Target, a DUF3077 domain-containing protein from Pseudomonas (possibly a single domain of it): MKKLVPDPPHIASYLTISPTLTREEAMASAVEVATAISDVLDVYFKTEPGAYRDRLFTASDYLGQLACALLEHKPGAQP

Starting binder, a nanobody (VHH): DVQLVESGGGLVQPGGSLRLSCAASESIMRSFTMAWYRQGPGEQRELVAVIIGPSPTNYADSVKGRFTISRDNAKNMVYLLMSNLRPEDTAVYYCNRLNKEPWGQGTQVTVSS

Predicted complex (target, then binder):
């Protein structure tokens, strides 16, 4: 078995980042998301295997996708 | 192409050290999170270490203080430095994003007295 849990949906299939979000705002949000991922994974590693732990892993993947979208968002100096 | 190639495994004595390397395609390295997993004989693959964006790292309790994950985005590399190895660390080690296809072939680590 290769996967821990089924893949969550790609966030880009449901949501777009606001075109008015600045690079600075996106970067600040990505840092906050990184902290959230770390907190979720701390709980994940202290949790027994099972459905609850699987949902924590899925949540961290969603947050990772959000962080990627924020970092790939057009910079504030976009043409 | 999307590729992951793990290396650096081998046979070591308890208490020894190894440094695992993962060469990942540029598209995989754009992922915000990278992780090492391991799979022992007859076991499910388990998350071992995660590096998140610029700096946060998280570890399974069984390896905390002994293993260190790092990444070098300029070289498209992810590393796992393992020290004070124990027999229970014996497994095939994989690097990847959070639980996404494709997976590499992994690298075998065997810790035997």

The site lay on the target's helices, where hydrophobic residues such as Ile37, Leu41, Phe45, Phe57 and Leu71 sat among polar ones such as Ser38, Asp42, Ser60 and Asp61. Numbering runs sequentially along each chain and follows no antibody scheme. All structures and outcomes here were computed from models of the interface, and none was measured. Each candidate carried mutations in the binder and was compared with the baseline, the best design up to that point.

The first candidate changed tyrosine 59 to methionine in CDR2, where the tyrosine only grazed the target's Phe45. Introducing it decreased the predicted affinity. Methionine grazed the same residue, and the binder's Phe32 gained contact with target Gly64, so the contacts did not explain the loss.

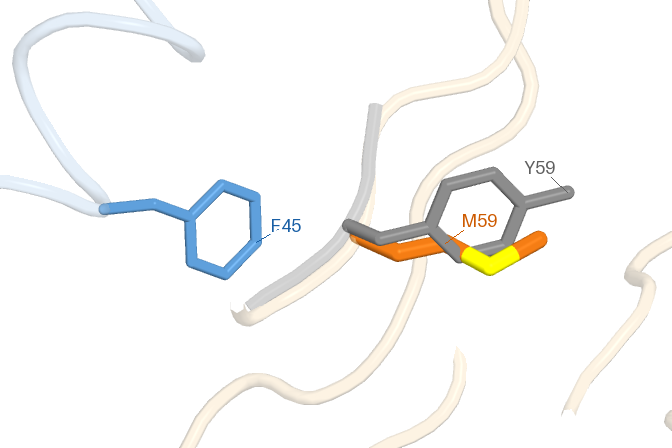
Tyrosine 59 to methionine near Phe45, with the old side chain in gray, the new one in orange and target residues in blue. The close-ups each come from a single predicted structure, whose polar contacts are dashed; the discussion ignores those that don't recur across predictions.

The next combined threonine 33 to valine (CDR1), isoleucine 52 to glycine (CDR2) and leucine 98 to methionine (CDR3). On the target, Thr33 had touched Ile37; Ile52 had covered Ala34, Ile37, Ser38 and Leu41; and Leu98 had met Phe57, Ser60 and Asp61. The computed read was a probable large loss in affinity. No reliable binding pose emerged. Removing the Ile52 side chain may have emptied a hydrophobic patch, though that mutation was not isolated.

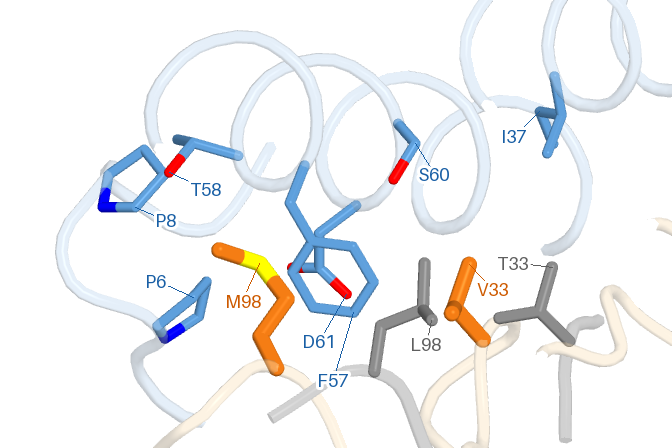
Leucine 98 to methionine and threonine 33 to valine, with target Ile37, Phe57, Ser60 and Asp61.

Asparagine 58 to histidine altered a CDR2 residue that hydrogen-bonded to target Ser38 (backbone and side chain) and Asp42 while resting against Leu41 and Phe45. For this variant, the interface was predicted to bind far worse. The model could not place the binder with confidence, perhaps because a ring could not reproduce the small amide's bonding geometry.

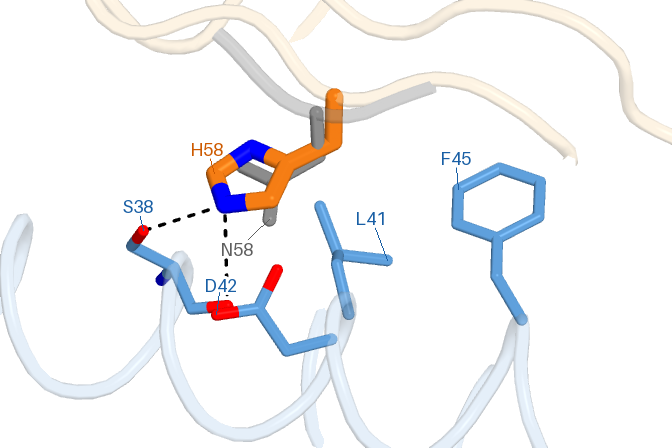
Asparagine 58 to histidine, with target Ser38, Leu41, Asp42 and Phe45.

Asparagine 58 to threonine, at the same hydrogen-bonding position, was paired with tyrosine 59 to isoleucine at the edge of target Phe45. Introducing the pair lowered the modelled affinity. Thr58 lay against target Leu41, Asp42 and Phe45 without the hydrogen bonds, a plausible cost, and Ile59 remained peripheral. The binder's Leu98 and Asn99 also stopped packing on target Asp61 and Leu4, respectively.

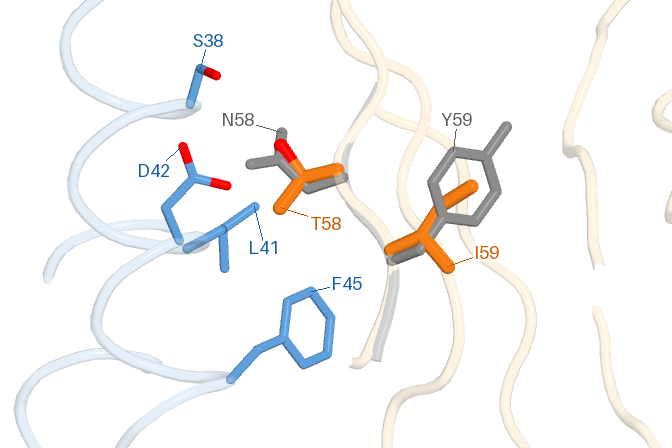
Asparagine 58 to threonine and tyrosine 59 to isoleucine, with target Ser38, Leu41, Asp42 and Phe45.

Tyrosine 59 to alanine cut away the ring that brushed target Phe45. The likely result was a large drop in predicted affinity. The complex had no trustworthy pose. So faint a contact could hardly account for this, and the position may instead have supported the binder's own structure.

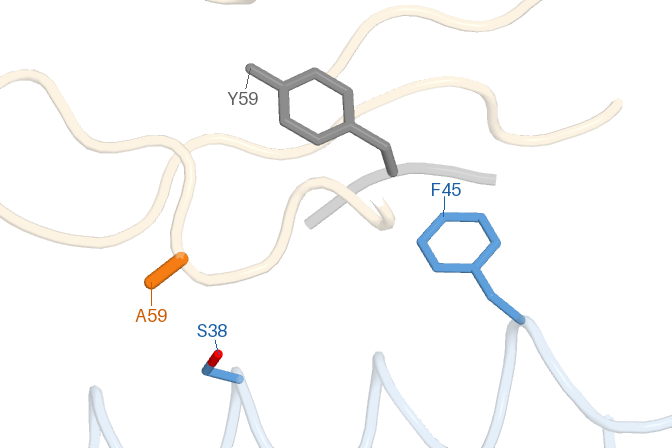
Tyrosine 59 to alanine, laid onto the baseline's pose, with target Ser38 and Phe45.

Another candidate joined isoleucine 52 to valine, proline 56 to asparagine (CDR2) and glutamate 101 to aspartate (CDR3). Ile52 had occupied the target's Ile37 and Leu41 patch, Pro56 had skimmed Ala34 and Ser38, and Glu101 had leaned on Lys3. The interface was expected to bind far worse. Its pose was uncertain, so no new contacts could be read, and the three effects could not be separated.

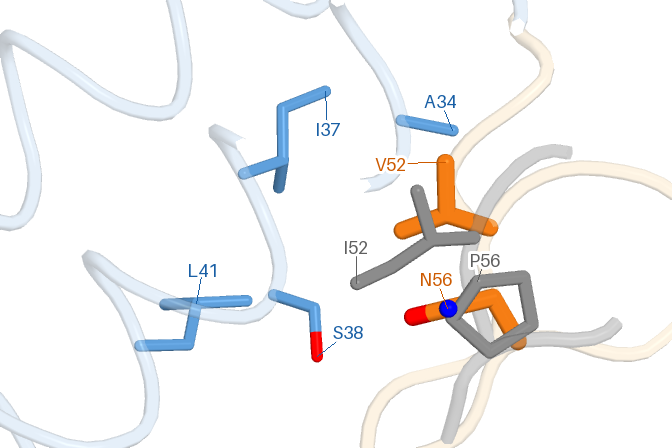
Isoleucine 52 to valine and proline 56 to asparagine, laid onto the baseline's pose, with target Ala34, Ile37, Ser38 and Leu41.

Methionine 34 to leucine (CDR1) came with proline 56 to isoleucine and tyrosine 59 to methionine. Met34 had no lasting target contact, while the other two sat at the fringe, by Ala34 and Ser38 and by Phe45. Introducing these increased the predicted affinity, and all three entered the baseline. Ile56 now packed against target Ala34, Leu34 stayed out of contact, and Met59 still grazed Phe45; the binder's Asn58 lost its packing on Ser38. The added hydrophobic contact may have helped, but no mutation could take sole credit, and Met59 alone had been unfavorable.

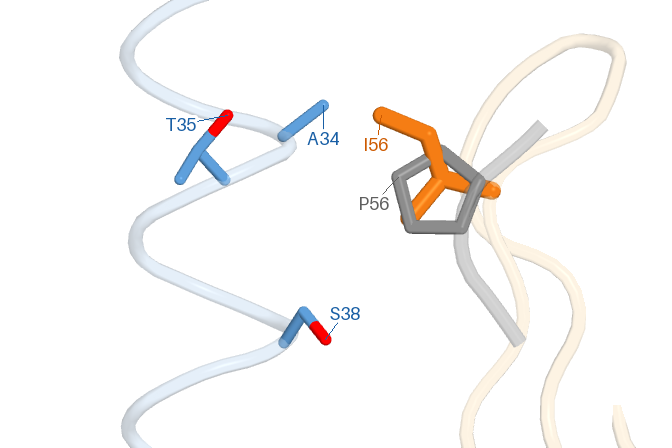
Proline 56 to isoleucine, with target Ala34, Thr35 and Ser38.

Threonine 33 to leucine replaced a small polar residue lying against target Ile37. The read was a probable gain in computed affinity, and the mutation was carried forward. Leucine kept Ile37 and reached Gly64. Glycine leaves a hollow on a helix surface, which the longer nonpolar side chain likely helped to fill.

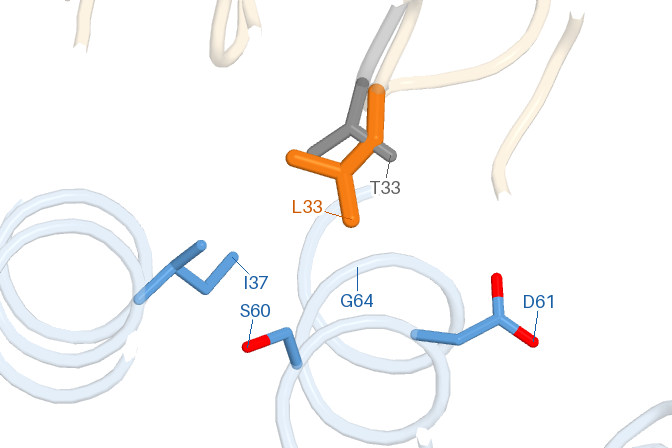
Threonine 33 to leucine, with target Ile37, Ser60, Asp61 and Gly64.

Phenylalanine 32 to tyrosine added a hydroxyl to a CDR1 ring nestled among target Ala34, Ile37, Gly64, Ala67 and Leu71. This variant was predicted to bind worse. Its contacts were the same, suggesting a cost from placing a polar group in nonpolar surroundings without a hydrogen-bond partner.

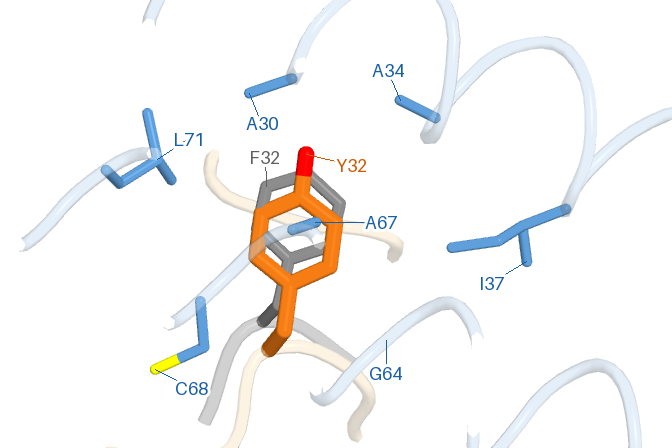
Phenylalanine 32 to tyrosine, with target Ala34, Ile37, Gly64, Ala67 and Leu71.

Leucine 33 to tyrosine and leucine 98 to tyrosine changed the residues covering target Ile37 and Gly64, and Phe57, Ser60 and Asp61, respectively. Introducing both sharply decreased the expected affinity. Tyr33 only skimmed target Phe57 and Ser60, Tyr98 held just Asp61, and the binder's Lys100 lost its salt bridge to Asp61. Two bulky polar rings probably could not settle where the leucines had been.

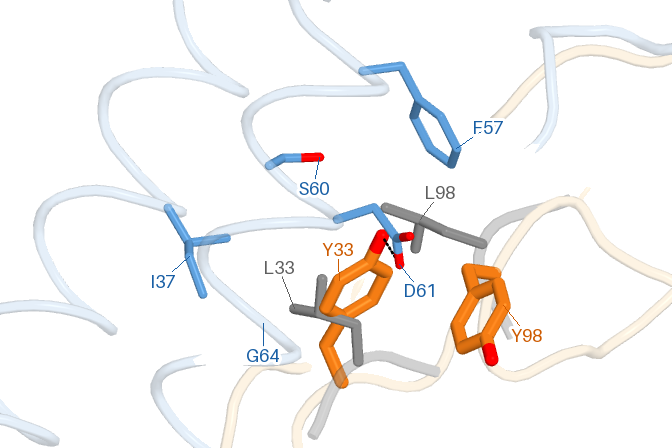
Leucine 33 and leucine 98 each to tyrosine, with target Ile37, Phe57, Ser60, Asp61 and Gly64.

Phenylalanine 32 to asparagine, in the target's nonpolar pocket between Ile37 and Leu71, was combined with lysine 100 to histidine, at the CDR3 salt bridge to target Asp61. The modelled verdict was a probable large loss in affinity. Asn32 retained only Gly64 and Ala67, and His100 scarcely reached Asp61. Lost hydrophobic burial and the lost charge pair could both have contributed.

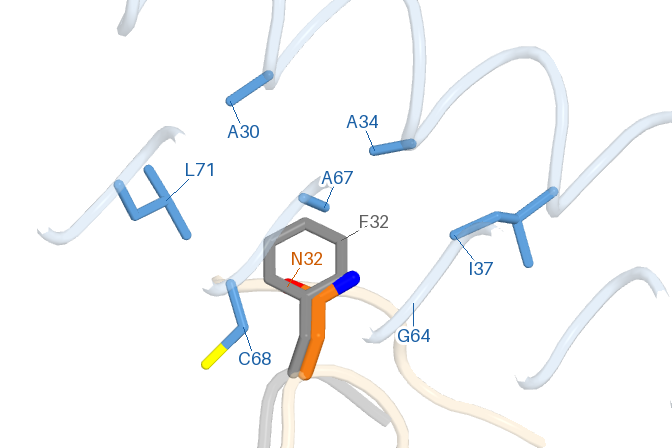
Phenylalanine 32 to asparagine, with target Ala34, Ile37, Gly64, Ala67 and Leu71.

Next came phenylalanine 32 to tyrosine, isoleucine 52 to leucine and leucine 98 to methionine, covering the target's Leu71 pocket, its Ile37 and Leu41 patch and its Phe57 region. The interface was computed to bind far worse. Tyr32 traded target Ala34 and Gly64 for Cys68, Leu52 lost Ala34 and Leu41, and Met98 lost Ser60. The drop exceeded that of Tyr32 alone, suggesting that shape also mattered at one or both of the other positions.

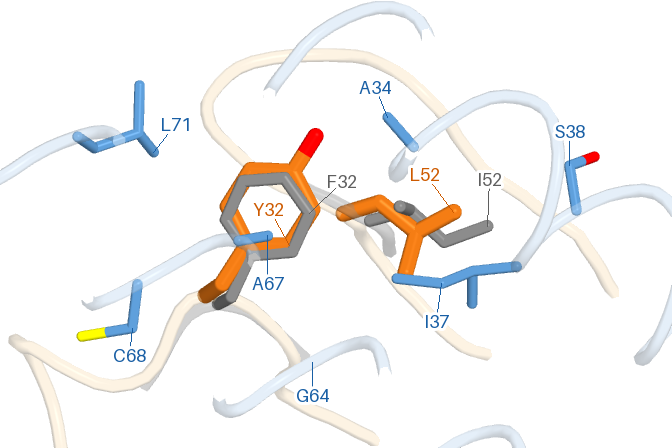
Phenylalanine 32 to tyrosine and isoleucine 52 to leucine, with target Ala34, Ile37, Ser38, Cys68 and Leu71.

Leucine 33 to aspartate and isoleucine 52 to threonine made polar two residues that both lay on target Ile37. Introducing them reduced the predicted affinity. Asp33 made only glancing contacts, and Thr52 kept target Ala34 and Ile37 but lost Ser38 and Leu41. The binder's Asn58 regained packing on Ser38 but gave up its hydrogen bond to Asp42. Short polar side chains probably covered this greasy surface poorly.

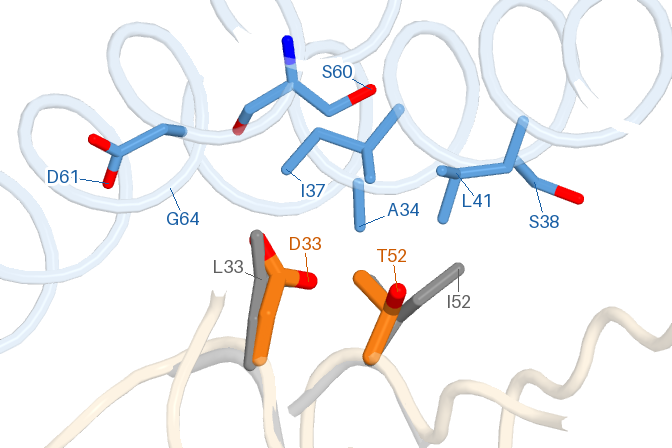
Isoleucine 52 to threonine and leucine 33 to aspartate, with target Ala34, Ile37, Ser38, Leu41 and Gly64.

Phenylalanine 32 to leucine, leucine 33 to phenylalanine and leucine 98 to histidine reworked the contacts around target Leu71, Gly64 and Phe57. The read was probably a loss in predicted affinity. Leu32 sat loosely in the pocket and Phe33 touched only target Ile37. His98 packed on Phe57 and Asp61 and hydrogen-bonded to Ser60 and the Phe57 backbone, which apparently did not offset the looser CDR1 fit.

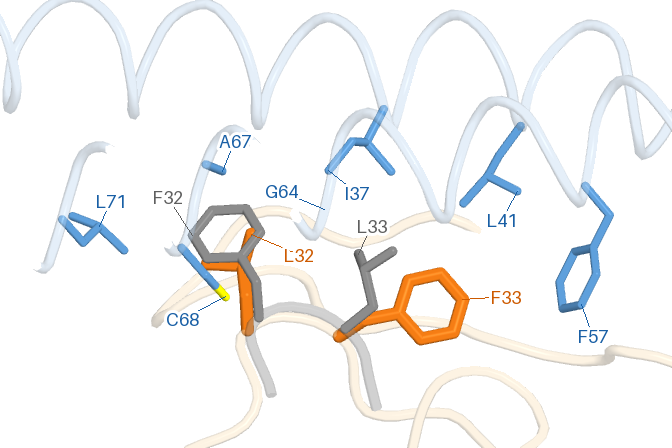
Phenylalanine 32 to leucine and leucine 33 to phenylalanine, with target Ile37, Gly64, Ala67 and Leu71.

Phenylalanine 32 to isoleucine, in the same target pocket, was tried with methionine 59 to leucine, at the rim of target Phe45. The resulting interface was expected to bind worse. Ile32 lost Ala34, Ile37 and Leu71, probably being too short to span the pocket, while Leu59 stayed marginal. The binder's Tyr94 and Trp103 picked up target Met1, evidently without making up the difference.

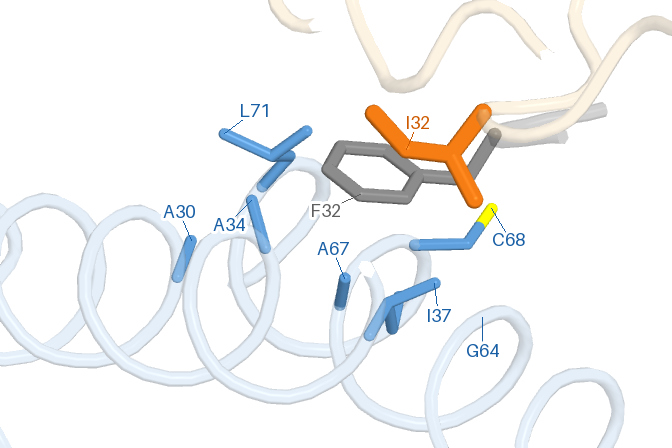
Phenylalanine 32 to isoleucine, with target Ala34, Ile37, Gly64, Ala67 and Leu71.

Leucine 98 to phenylalanine was paired with asparagine 99 to isoleucine in CDR3. Leu98 had rested on target Phe57, Ser60 and Asp61, and Asn99 had touched Phe57 and hydrogen-bonded to the Val5 backbone. Introducing the pair increased the modelled affinity, and it became part of the baseline. Phe98 kept the leucine's contacts and added target Leu41. Ile99 merely brushed Phe57, and the binder's Lys100 lost its salt bridge. The ring's wider hydrophobic reach may have outweighed the lost polar bonds, although neither mutation was tested alone.

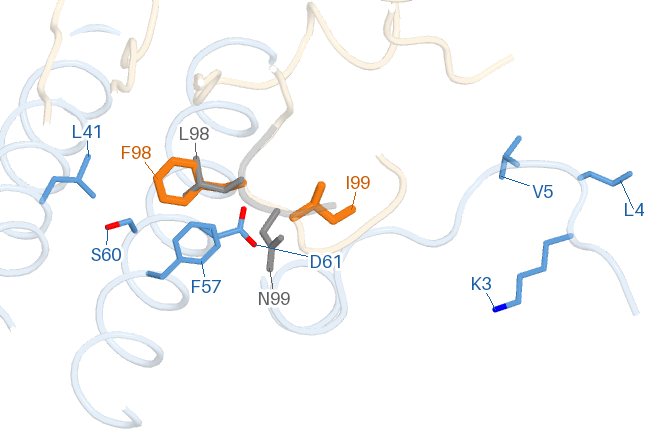
Leucine 98 to phenylalanine and asparagine 99 to isoleucine, with target Val5, Leu41, Phe57, Ser60 and Asp61.

Phenylalanine 32 to tryptophan enlarged the ring spanning target Ala34, Ile37, Gly64, Ala67 and Leu71. The computed read was probably a large loss in affinity. Tryptophan lost Ala34 and Ile37, and the binder's Ile52 came off target Leu41. The indole was likely too big to sit without disturbing nearby packing.

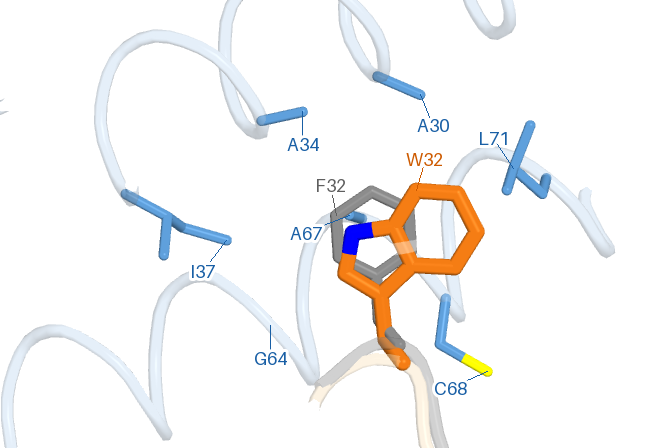
Phenylalanine 32 to tryptophan, with target Ala34, Ile37, Gly64, Ala67 and Leu71.

Isoleucine 99 to valine shortened a side chain in faint contact with target Phe57. This variant was predicted to bind about the same and was not adopted. Valine was equally peripheral, so the missing carbon probably mattered little. A new salt bridge from binder Asp61 to target Lys46 brought no evident benefit.

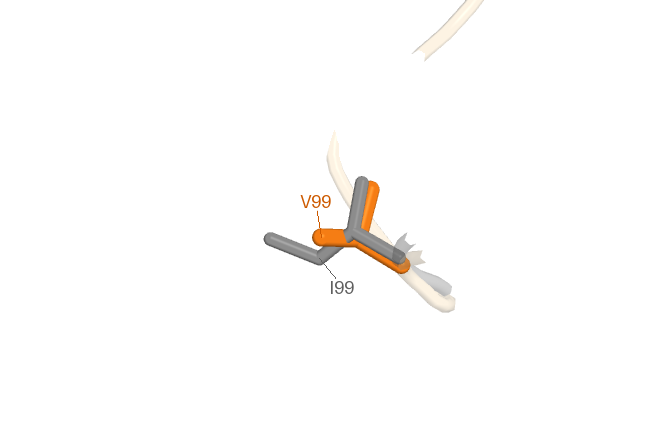
Isoleucine 99 to valine, with no target residue near enough to draw.

Asparagine 58 to leucine and phenylalanine 98 to tyrosine altered the hydrogen-bond partner of target Ser38 and Asp42 and the ring lying across Leu41 and Phe57. Introducing them greatly decreased the predicted affinity. Leu58 packed in place but made no hydrogen bonds, and Tyr98 bonded to target Ser60 but left Leu41. The binder's Leu33 and Ile56 also lost target Ser60 and Ala34, respectively. Missing bonds at position 58 and poorer hydrophobic coverage were both plausible causes.

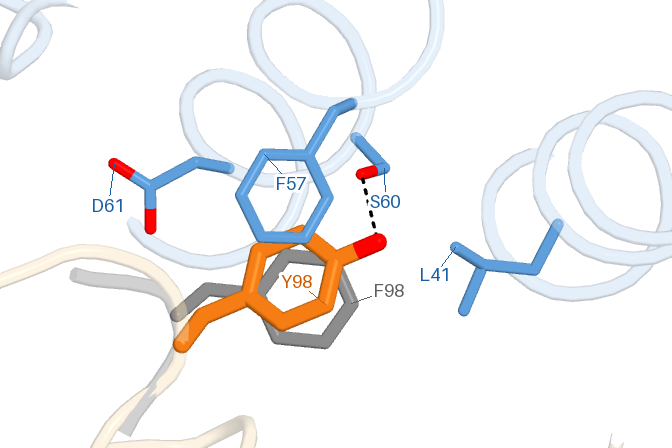
Phenylalanine 98 to tyrosine, with target Leu41, Phe57, Ser60 and Asp61.

The best design overall carried threonine 33 to leucine, methionine 34 to leucine, proline 56 to isoleucine, tyrosine 59 to methionine, leucine 98 to phenylalanine and asparagine 99 to isoleucine. It was predicted to bind far better than the start, with a confidently modelled interface.

Final sequence: DVQLVESGGGLVQPGGSLRLSCAASESIMRSFLLAWYRQGPGEQRELVAVIIGPSITNMADSVKGRFTISRDNAKNMVYLLMSNLRPEDTAVYYCNRFIKEPWGQGTQVTVSS

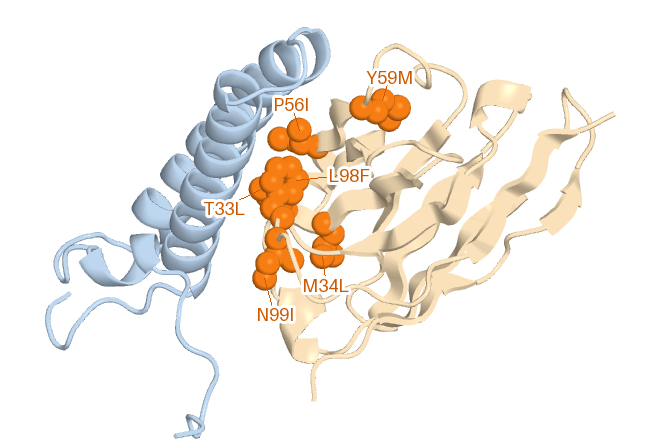
The whole final complex, with the target in pale blue, the binder in pale orange and side chains that differ from the start as orange spheres.

For this target, the predictions favored closely fitted hydrophobic side chains around a polar anchor. Binder position 32 did best as phenylalanine, spanning target Ile37 to Leu71, and position 33 as leucine, reaching Gly64. The best design kept Ile52 on target Ala34, Ile37, Ser38 and Leu41, with Ile56 on Ala34 and Phe98 across Leu41 and Phe57, though these three were only varied in combinations. The anchor was Asn58, hydrogen-bonded to target Ser38 and Asp42. The binder's Leu47, Val50 and Ala60 completed the hydrophobic face but were never varied. Position 99 accepted isoleucine or valine, and the Lys100 salt bridge was absent from the best design.

The predictions argued against smaller, larger or more polar residues at 32, any of the tested replacements for Asn58, and alanine at 59 despite that position's slight contact. Combinations that replaced Ile52, put a charge or a ring at 33, or put tyrosine at 98 also fared worse, even when they formed a new hydrogen bond.